# Fitting a minibinder to the acidic face of a DUF1902 protein

One isoleucine stands out at this site, a greasy side chain on a strand with glutamates and aspartates all around. It belongs to the target, a DUF1902 domain-containing protein from Alphaproteobacteria.

Target sequence: MGSLKSRRKSFTFNERTLEIRVVFDDDAEWTTWVYEDGHRLAAVASIEHETVVEGLTQGNDVIGDLIEASVSDVLAGDVELPPRKVS

Starting minibinder, 86 residues: ERRRRRRERRRRRRRRRVEIWVRRMIRRLQRRLERLKRRGVSKEAMREAANRRYARHARLLAGFDPYFRELARRAFEEFLERFLNQ

This is the structural model for those sequences.
């Protein structure tokens, strides 16, 4: 089985190839981050681990929903990104 | 009676998680709205942006009873009205 931490989604925004990845911290929270070329750029959204676990017992893919919401946030221009690197 | 107490504790924990979630979402939204306000974005555009952002994230509460989803929605709406009417 793949782990939840391996979940990611690539997409294109303003001719940049970006990727949403999930990070789990010691405070029992899942956070989505925008990556570009392996560099971490910005945090987008979060959800508590207990909500993810309860979702699994209910047949809900909460991490998937978090990722999709985060992709949509970036596409909507709601996430500040650093200037595009040229080289 | 014991069964009743367990149900009440479970509901309190779920309420708390929803309250924490909406507070964190509002914090991020507030920072976004403050940036838009500094740039001179209209109240109507800020309202639209806030509503779109809330709608995108409200799916994360799909596993909660409608009561808890409405609790979060009311907190969001109350914050937005306060922010826009300052």
């Amino acid at each position: 089985m793949g782990s939840l931490k391996s979940r990611r989604k690539s997409f294109t925004f303003n001719e940049r190839t970006l990727e949403i990845r999930v990070v789990f911290d010691d405070d029992a929270e899942w956070t989505t981050w925008v990556y570009e070329d392996g560099h971490r750029l910005a945090a987008v959204a979060s959800i508590e681990h207990e909500t993810v676990v309860e979702g699994l017992t209910q047949g809900n893919d909460v991490i998937g929903d978090l990722i999709e919401a985060s992709v949509s946030d970036v596409l909507a221009g709601d996430v500040e990104l650093p200037p595009r690197k040229v080289s | 009676e014991r069964r009743r107490r367990r149900r009440e504790r479970r509901r309190r924990r779920r309420r708390r998680r929803v309250e924490i979630w909406v507070r964190r979402m509002i914090r991020r939204l507030q920072r976004r709205l403050e940036r838009l306000k500094r740039r001179g974005v209209s109240k109507e555009a800020m309202r639209e942006a806030a509503n779109r952002r809330y709608a995108r994230h409200a799916r994360l509460l799909a596993g909660f009873d409608p009561y808890f989803r409405e609790l979060a929605r009311r907190a969001f709406e109350e914050f937005l009205e306060r922010f826009l009417n300052q």

That isoleucine, Ile47, meets Trp21 from the binder's first helix and Leu60 from its second, while binder arginines pair with the surrounding acids. Every structure and effect described here comes from a prediction, not a measurement. All edits are to the binder, and each mutant is compared with the current lead, initially the starting design.

## 1. Positions 13, 14, 24 and 64

The edits are arginine 13 to isoleucine, arginine 14 to histidine, arginine 24 to phenylalanine and phenylalanine 64 to tyrosine. The arginines form salt bridges with target Glu50, Glu54 and the Glu29/Glu48 pair, respectively, and Phe64 rests on target Thr51.

Predicted affinity is far lower, and no reliable pose emerges. Removing three positive charges that face glutamates is a plausible cause.

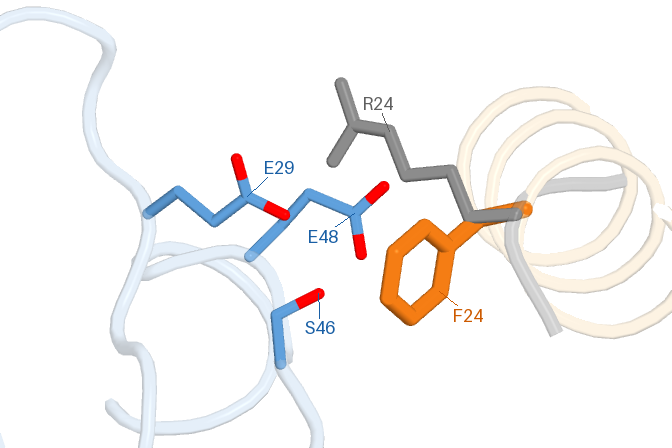
Arginine 24 to phenylalanine, overlaid on the earlier pose, with the old side chain gray, the new orange, and target Glu29, Ser46 and Glu48 blue. In every panel, a dashed line is a polar contact in that particular model; only those that persist from model to model count as bonds in the text.

## 2. Positions 17, 20, 28 and 63

This mutant changes arginine 17 to leucine, isoleucine 20 to glycine, arginine 28 to histidine and glycine 63 to asparagine. On the target, the old residues touch Glu50/Thr51/Glu54, Glu48, Val44/Ala45 and Gln58, respectively.

It ranks better and becomes the current lead. His28 hydrogen-bonds to the target strand's backbone at Val44 and Ser46, and Asn63 to target Asn60. Leu17 lies against target Glu50 and Glu54, while Gly20 makes little contact. The added hydrogen bonds may explain the gain, though no edit is isolated.

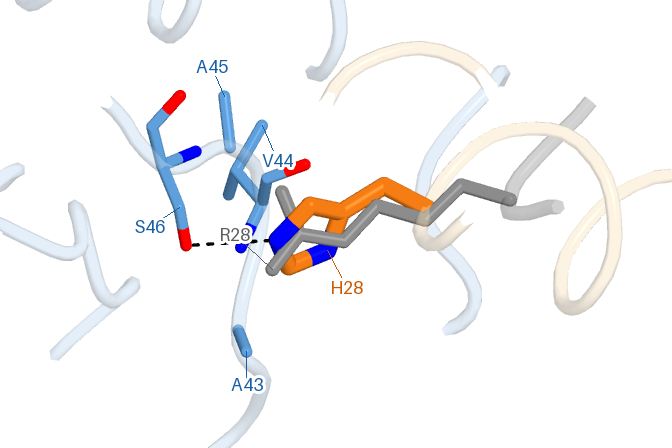
Arginine 28 to histidine, beside target Ala43 through Ser46.

## 3. Positions 17, 28, 52 and 63

Leucine 17 to tyrosine and histidine 28 to tryptophan alter the contacts just described. Arginine 52 to tyrosine and asparagine 63 to serine replace partners of target Asp78 and Asn60.

The mutant is expected to be a much weaker binder and cannot be placed with confidence. The larger rings may fit poorly, or the lost charge may matter.

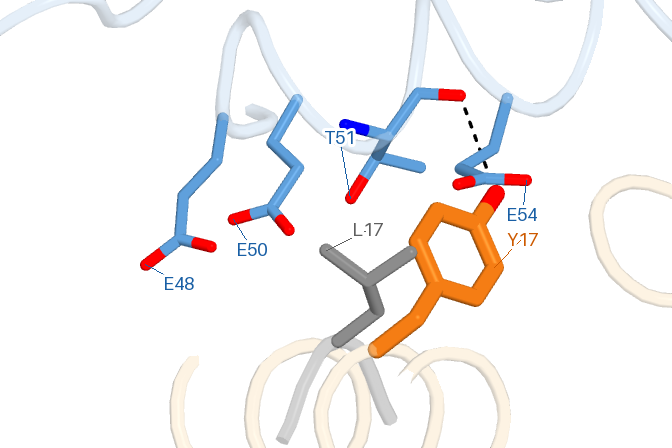
Leucine 17 to tyrosine, near target Glu50, Thr51 and Glu54.

## 4. Positions 13, 14, 56 and 57

Arginine 13 to tyrosine and arginine 14 to leucine replace two partners of target Glu54. Arginine 56 to glutamine and histidine 57 to tryptophan replace two of target Asp73, the arginine also reaching Asp78.

The result ranks far worse, with no dependable pose. Again three arginines leave an acidic surface, which probably costs electrostatic attraction.

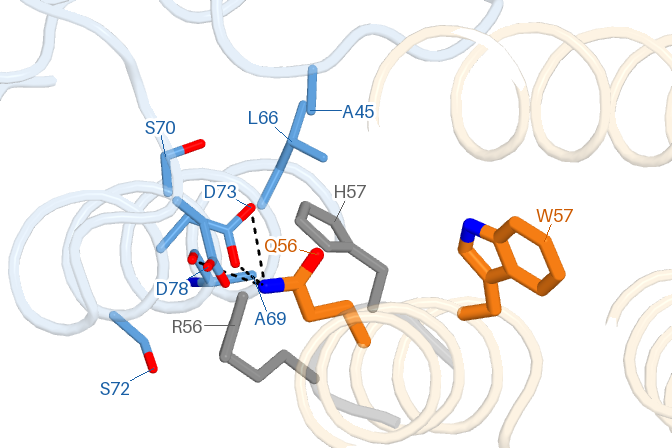
Arginine 56 to glutamine and histidine 57 to tryptophan, near target Ala69, Asp73 and Asp78.

## 5. Positions 17, 24, 27 and 53

Here the edits are leucine 17 to glutamate, arginine 24 to valine, arginine 27 to phenylalanine and arginine 53 to histidine. The leucine touches target Glu50 and Glu54, and the arginines together pair with target Glu29, Glu48 and Asp73.

Predicted affinity is much lower, and the binder's placement is uncertain. A new carboxylate among glutamates would likely add repulsion to the loss of salt bridges.

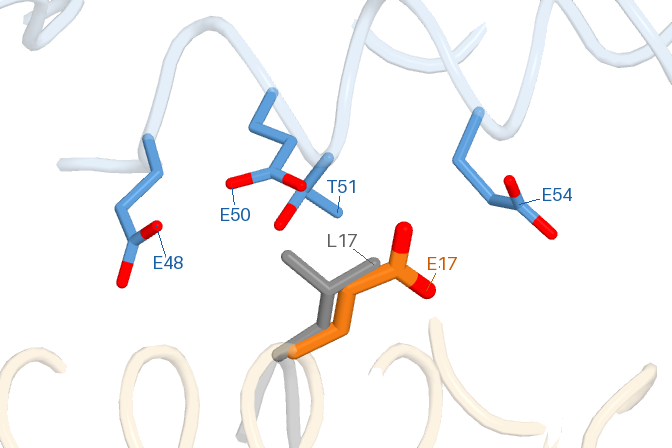
Leucine 17 to glutamate, overlaid on the earlier pose near target Glu50 and Glu54.

## 6. Positions 14 and 60

Arginine 14 to glutamine replaces a salt bridge to target Glu54. Leucine 60 to valine shortens a side chain lying against target Ile47, Val62 and Asp65.

This mutant is expected to be a stronger binder and is now the current lead. Gln14 hydrogen-bonds to Glu54, Val60 keeps the leucine's partners, and binder Phe64 regains target Thr51. New hydrogen bonds to target Gln58 and Asn60 suggest that the end of the second helix settles better, though either edit could be responsible.

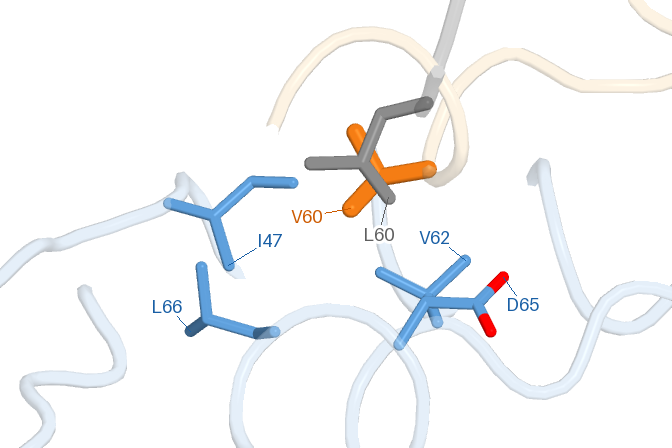
Leucine 60 to valine, among target Ile47, Val62, Asp65 and Leu66.

## 7. Positions 14, 17, 56 and 59

Glutamine 14 to aspartate and leucine 17 to phenylalanine change residues touching target Glu54. Arginine 56 to phenylalanine and arginine 59 to tyrosine replace salt bridges to target Asp73/Asp78 and Asp65.

The combination ranks far worse and yields no trustworthy pose. Adding an acid while removing two bases probably suits this negative surface poorly.

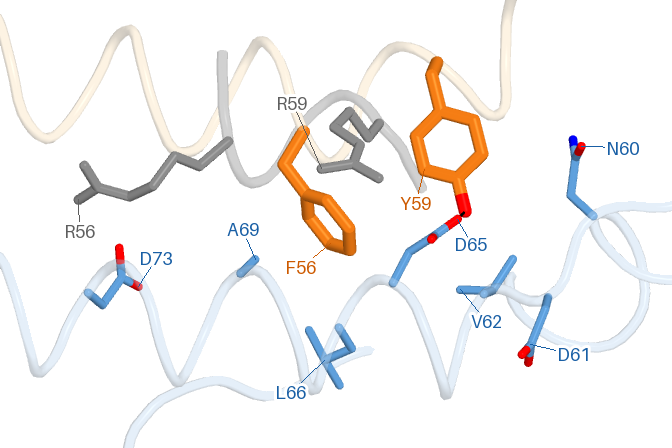
Arginine 56 to phenylalanine and arginine 59 to tyrosine, near target Asp65, Ala69 and Asp73.

## 8. Positions 1, 32 and 59

The edits are glutamate 1 to leucine, arginine 32 to glutamine and arginine 59 to proline. Glu1 has no lasting target contact, Arg32 leans on target Asp78, and Arg59 pairs with target Asp65.

Predicted affinity is higher, and all three edits pass into the current lead. Gln32 adds a hydrogen bond to Asp78, while Leu1 and Pro59 have no steady partners. Binder Arg24 regains target Ser46 and Ile47, and binder Arg27 regains target Glu29. Other contacts disappear, so the explanation is incomplete, especially as proline usually strains a helix.

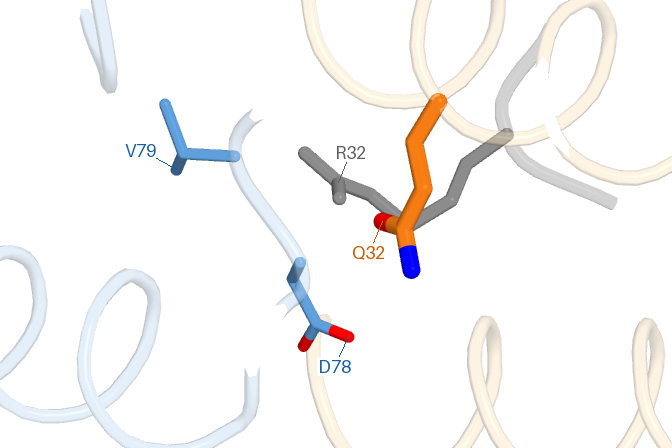
Arginine 32 to glutamine, beside target Asp78 and Val79.

## 9. Positions 24 and 28

Arginine 24 to glycine and histidine 28 to glycine remove side chains that together cover the target strand from Ala43 to Glu48 and reach Glu29.

The mutant ranks worse. The glycines only graze the strand, and the pose shifts. Lost packing is a likely reason, and glycine may also loosen the helix.

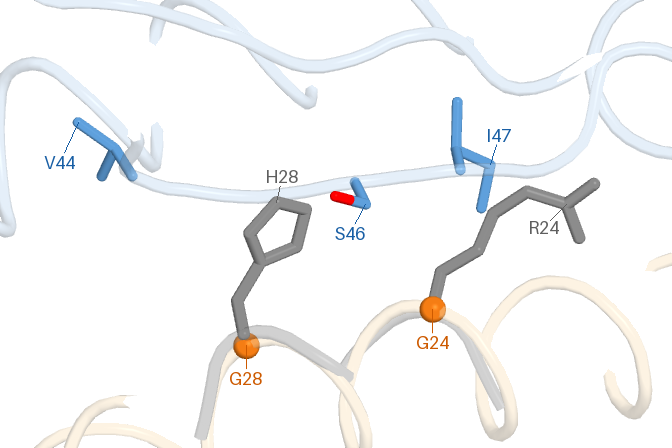
Arginine 24 to glycine and histidine 28 to glycine, with the old binder overlaid on the new pose, near target Val44, Ser46 and Ile47.

## 10. Positions 13, 16 and 32

This mutant combines arginine 13 to isoleucine, arginine 16 to lysine and glutamine 32 to threonine. The old residues engage target Glu54, Glu50 and Asp78, respectively.

It is expected to be a weaker binder. Ile13 merely brushes Glu50, Lys16 finds no steady partner, and Thr32 bonds to the Asp78 backbone. The two missing salt bridges are the likeliest cause. Notice that lysine preserves the charge without preserving the contact.

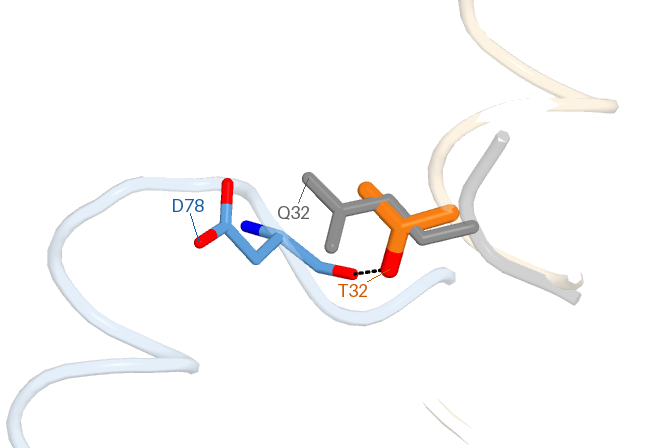
Glutamine 32 to threonine, beside target Asp78.

## 11. Positions 14, 32 and 56

Glutamine 14 to alanine and glutamine 32 to arginine change hydrogen-bond partners of target Glu54 and Asp78. Arginine 56 to tyrosine replaces bridges to target Asp73 and Asp78.

Predicted affinity is about the same, so the current lead stays. Ala14 loses contact, but Tyr56 lies along target Ala69, Ser72, Asp73 and Ala76, and binder Arg32 and Arg52 pair with Asp78. New packing and relocated salt bridges may offset the losses.

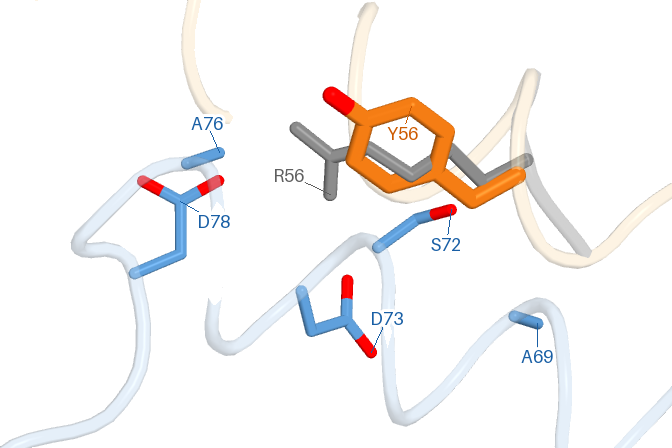
Arginine 56 to tyrosine, near target Ala69, Ser72, Asp73 and Ala76.

## 12. Positions 17, 35 and 63

The edits are leucine 17 to arginine, arginine 35 to phenylalanine and asparagine 63 to serine. Leu17 touches target Glu50, and Asn63 meets target Gln58 and Asn60. Arg35 holds a target loop through Glu80 and the backbone of Gly77 and Asp78.

This mutant ranks far worse, without a credible pose. Since the starting design accommodates Arg17, suspicion falls on Phe35, which cannot make arginine's polar contacts, but that edit is not tested alone.

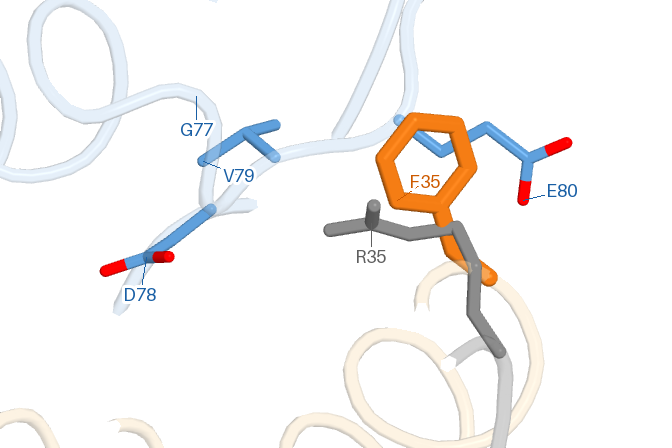
Arginine 35 to phenylalanine, beside target Gly77 through Glu80.

## 13. Positions 10, 56, 57 and 60

Arginine 10 to serine changes a residue with no steady partner. Arginine 56 to asparagine and histidine 57 to phenylalanine alter the pair on target Asp73, and valine 60 to arginine replaces a contact with target Val62.

A much weaker binder is expected, and its pose is unresolved. Losing polar bonds to Asp73 could be responsible, as could placing a long charged chain against a hydrophobic patch.

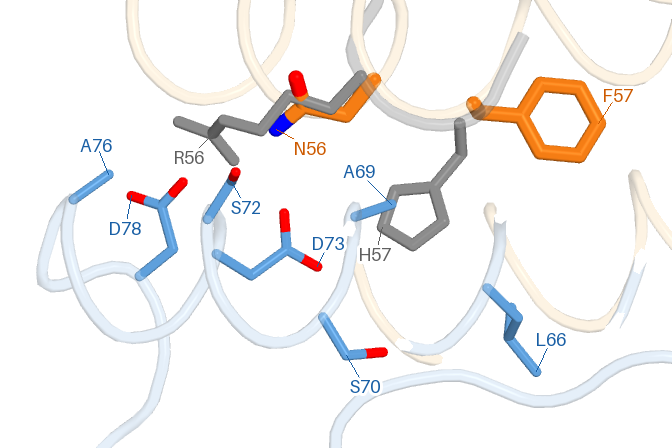
Arginine 56 to asparagine and histidine 57 to phenylalanine, overlaid on the earlier pose near target Ala69, Asp73 and Asp78.

## 14. Positions 24, 28, 63 and 83

Arginine 24 to asparagine and histidine 28 to phenylalanine change the pair covering the target strand. Asparagine 63 to serine alters a partner of target Gln58 and Asn60, and phenylalanine 83 to tyrosine lies outside the interface.

The ranking is essentially unchanged, and the edits are not kept. Asn24 makes only glancing contact, Phe28 covers target Ala43 through Ser46, and Ser63 retains both hydrogen-bond partners. Comparison with the double glycine mutant suggests that covering the strand matters more than any particular polar bond there.

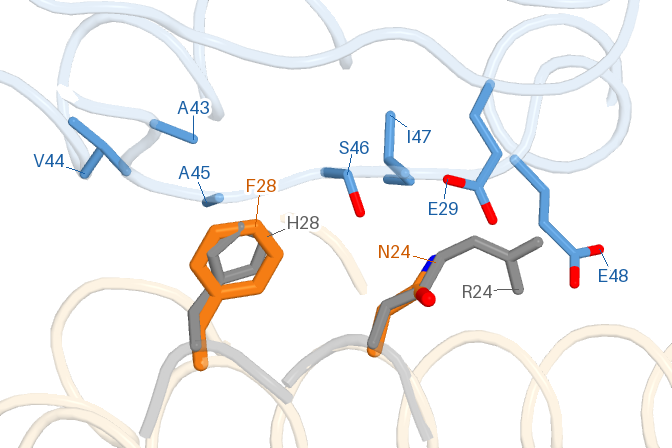
Histidine 28 to phenylalanine and arginine 24 to asparagine, near target Glu29 and Ala43 through Glu48.

## 15. Positions 27, 56 and 62

Arginine 27 to glutamate and arginine 56 to glutamine replace bridges to target Glu29 and Asp73/Asp78. Alanine 62 to lysine lengthens a residue that skims target Gln58.

Predicted affinity is lower. Glu27 has no steady partner, Gln56 keeps only target Ser72, and binder Trp21 and His28 lose packing on the strand. A new bridge from Lys62 to target Asp65 apparently cannot compensate.

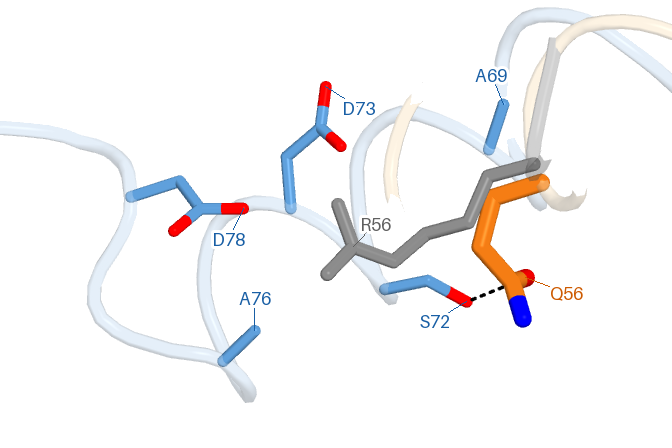
Arginine 56 to glutamine, near target Ser72, Asp73 and Asp78.

## 16. Positions 10 and 31

The edits are arginine 10 to glutamine and arginine 31 to lysine. Arg10 has no lasting contact, and Arg31 scarcely reaches target Ala43.

The mutant ranks about level with the current lead, which stands. Neither new residue engages the target steadily, consistent with both positions being peripheral.

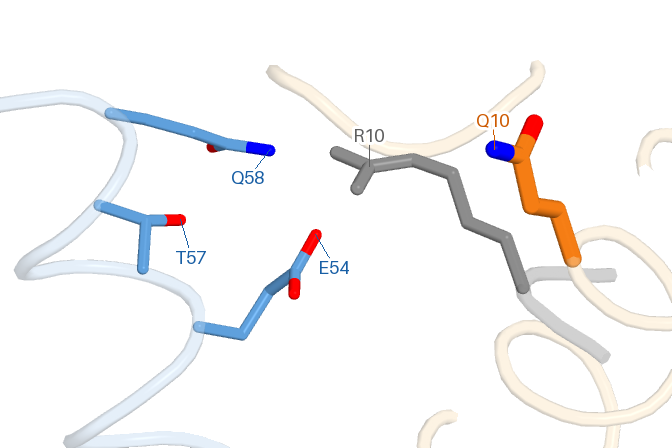
Arginine 10 to glutamine, with target Glu54, Thr57 and Gln58.

## What this target wants

The best design is mutant 8, which also carries the edits of mutants 2 and 6. Its predicted affinity is far higher than the starting design's.

Final sequence: LRRRRRRERRRRRQRRLVEGWVRRMIRHLQRQLERLKRRGVSKEAMREAANRRYARHAPVLANFDPYFRELARRAFEEFLERFLNQ

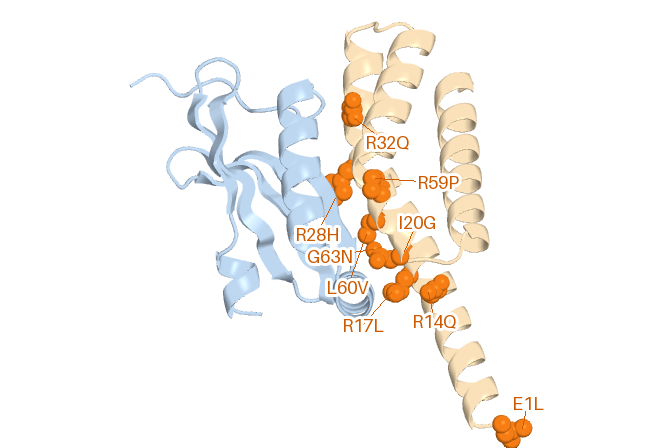
The final complex, with the target pale blue, the binder pale orange and side chains that differ from the start as orange spheres.

The predictions favor arginines placed against the target's acids: binder positions 13 and 16 at Glu54 and Glu50, 24 and 27 at Glu29, 35 at Glu80, and 53 and 56 at Asp73, supported by binder His57. Some are replaceable, since mutants carrying Asn24 or Tyr56 hold level alongside other edits.

Between these charges, they favor covering the target strand, with binder Trp21 on Ile47 and a medium-sized ring, histidine or perhaps phenylalanine, at position 28. The preferred binder also has aliphatic Leu17 and Val60, Phe64 against target Thr51, and neutral hydrogen-bonding side chains at 14, 32 and 63.

They disfavor removing several salt bridges without replacement, adding acids opposite acids, and stripping positions 24 and 28 to glycine. Every mutant that puts phenylalanine, tyrosine or tryptophan at 17, 35 or 57 also ranks far worse. Because the edits always come in groups, each of these single-position preferences remains an inference.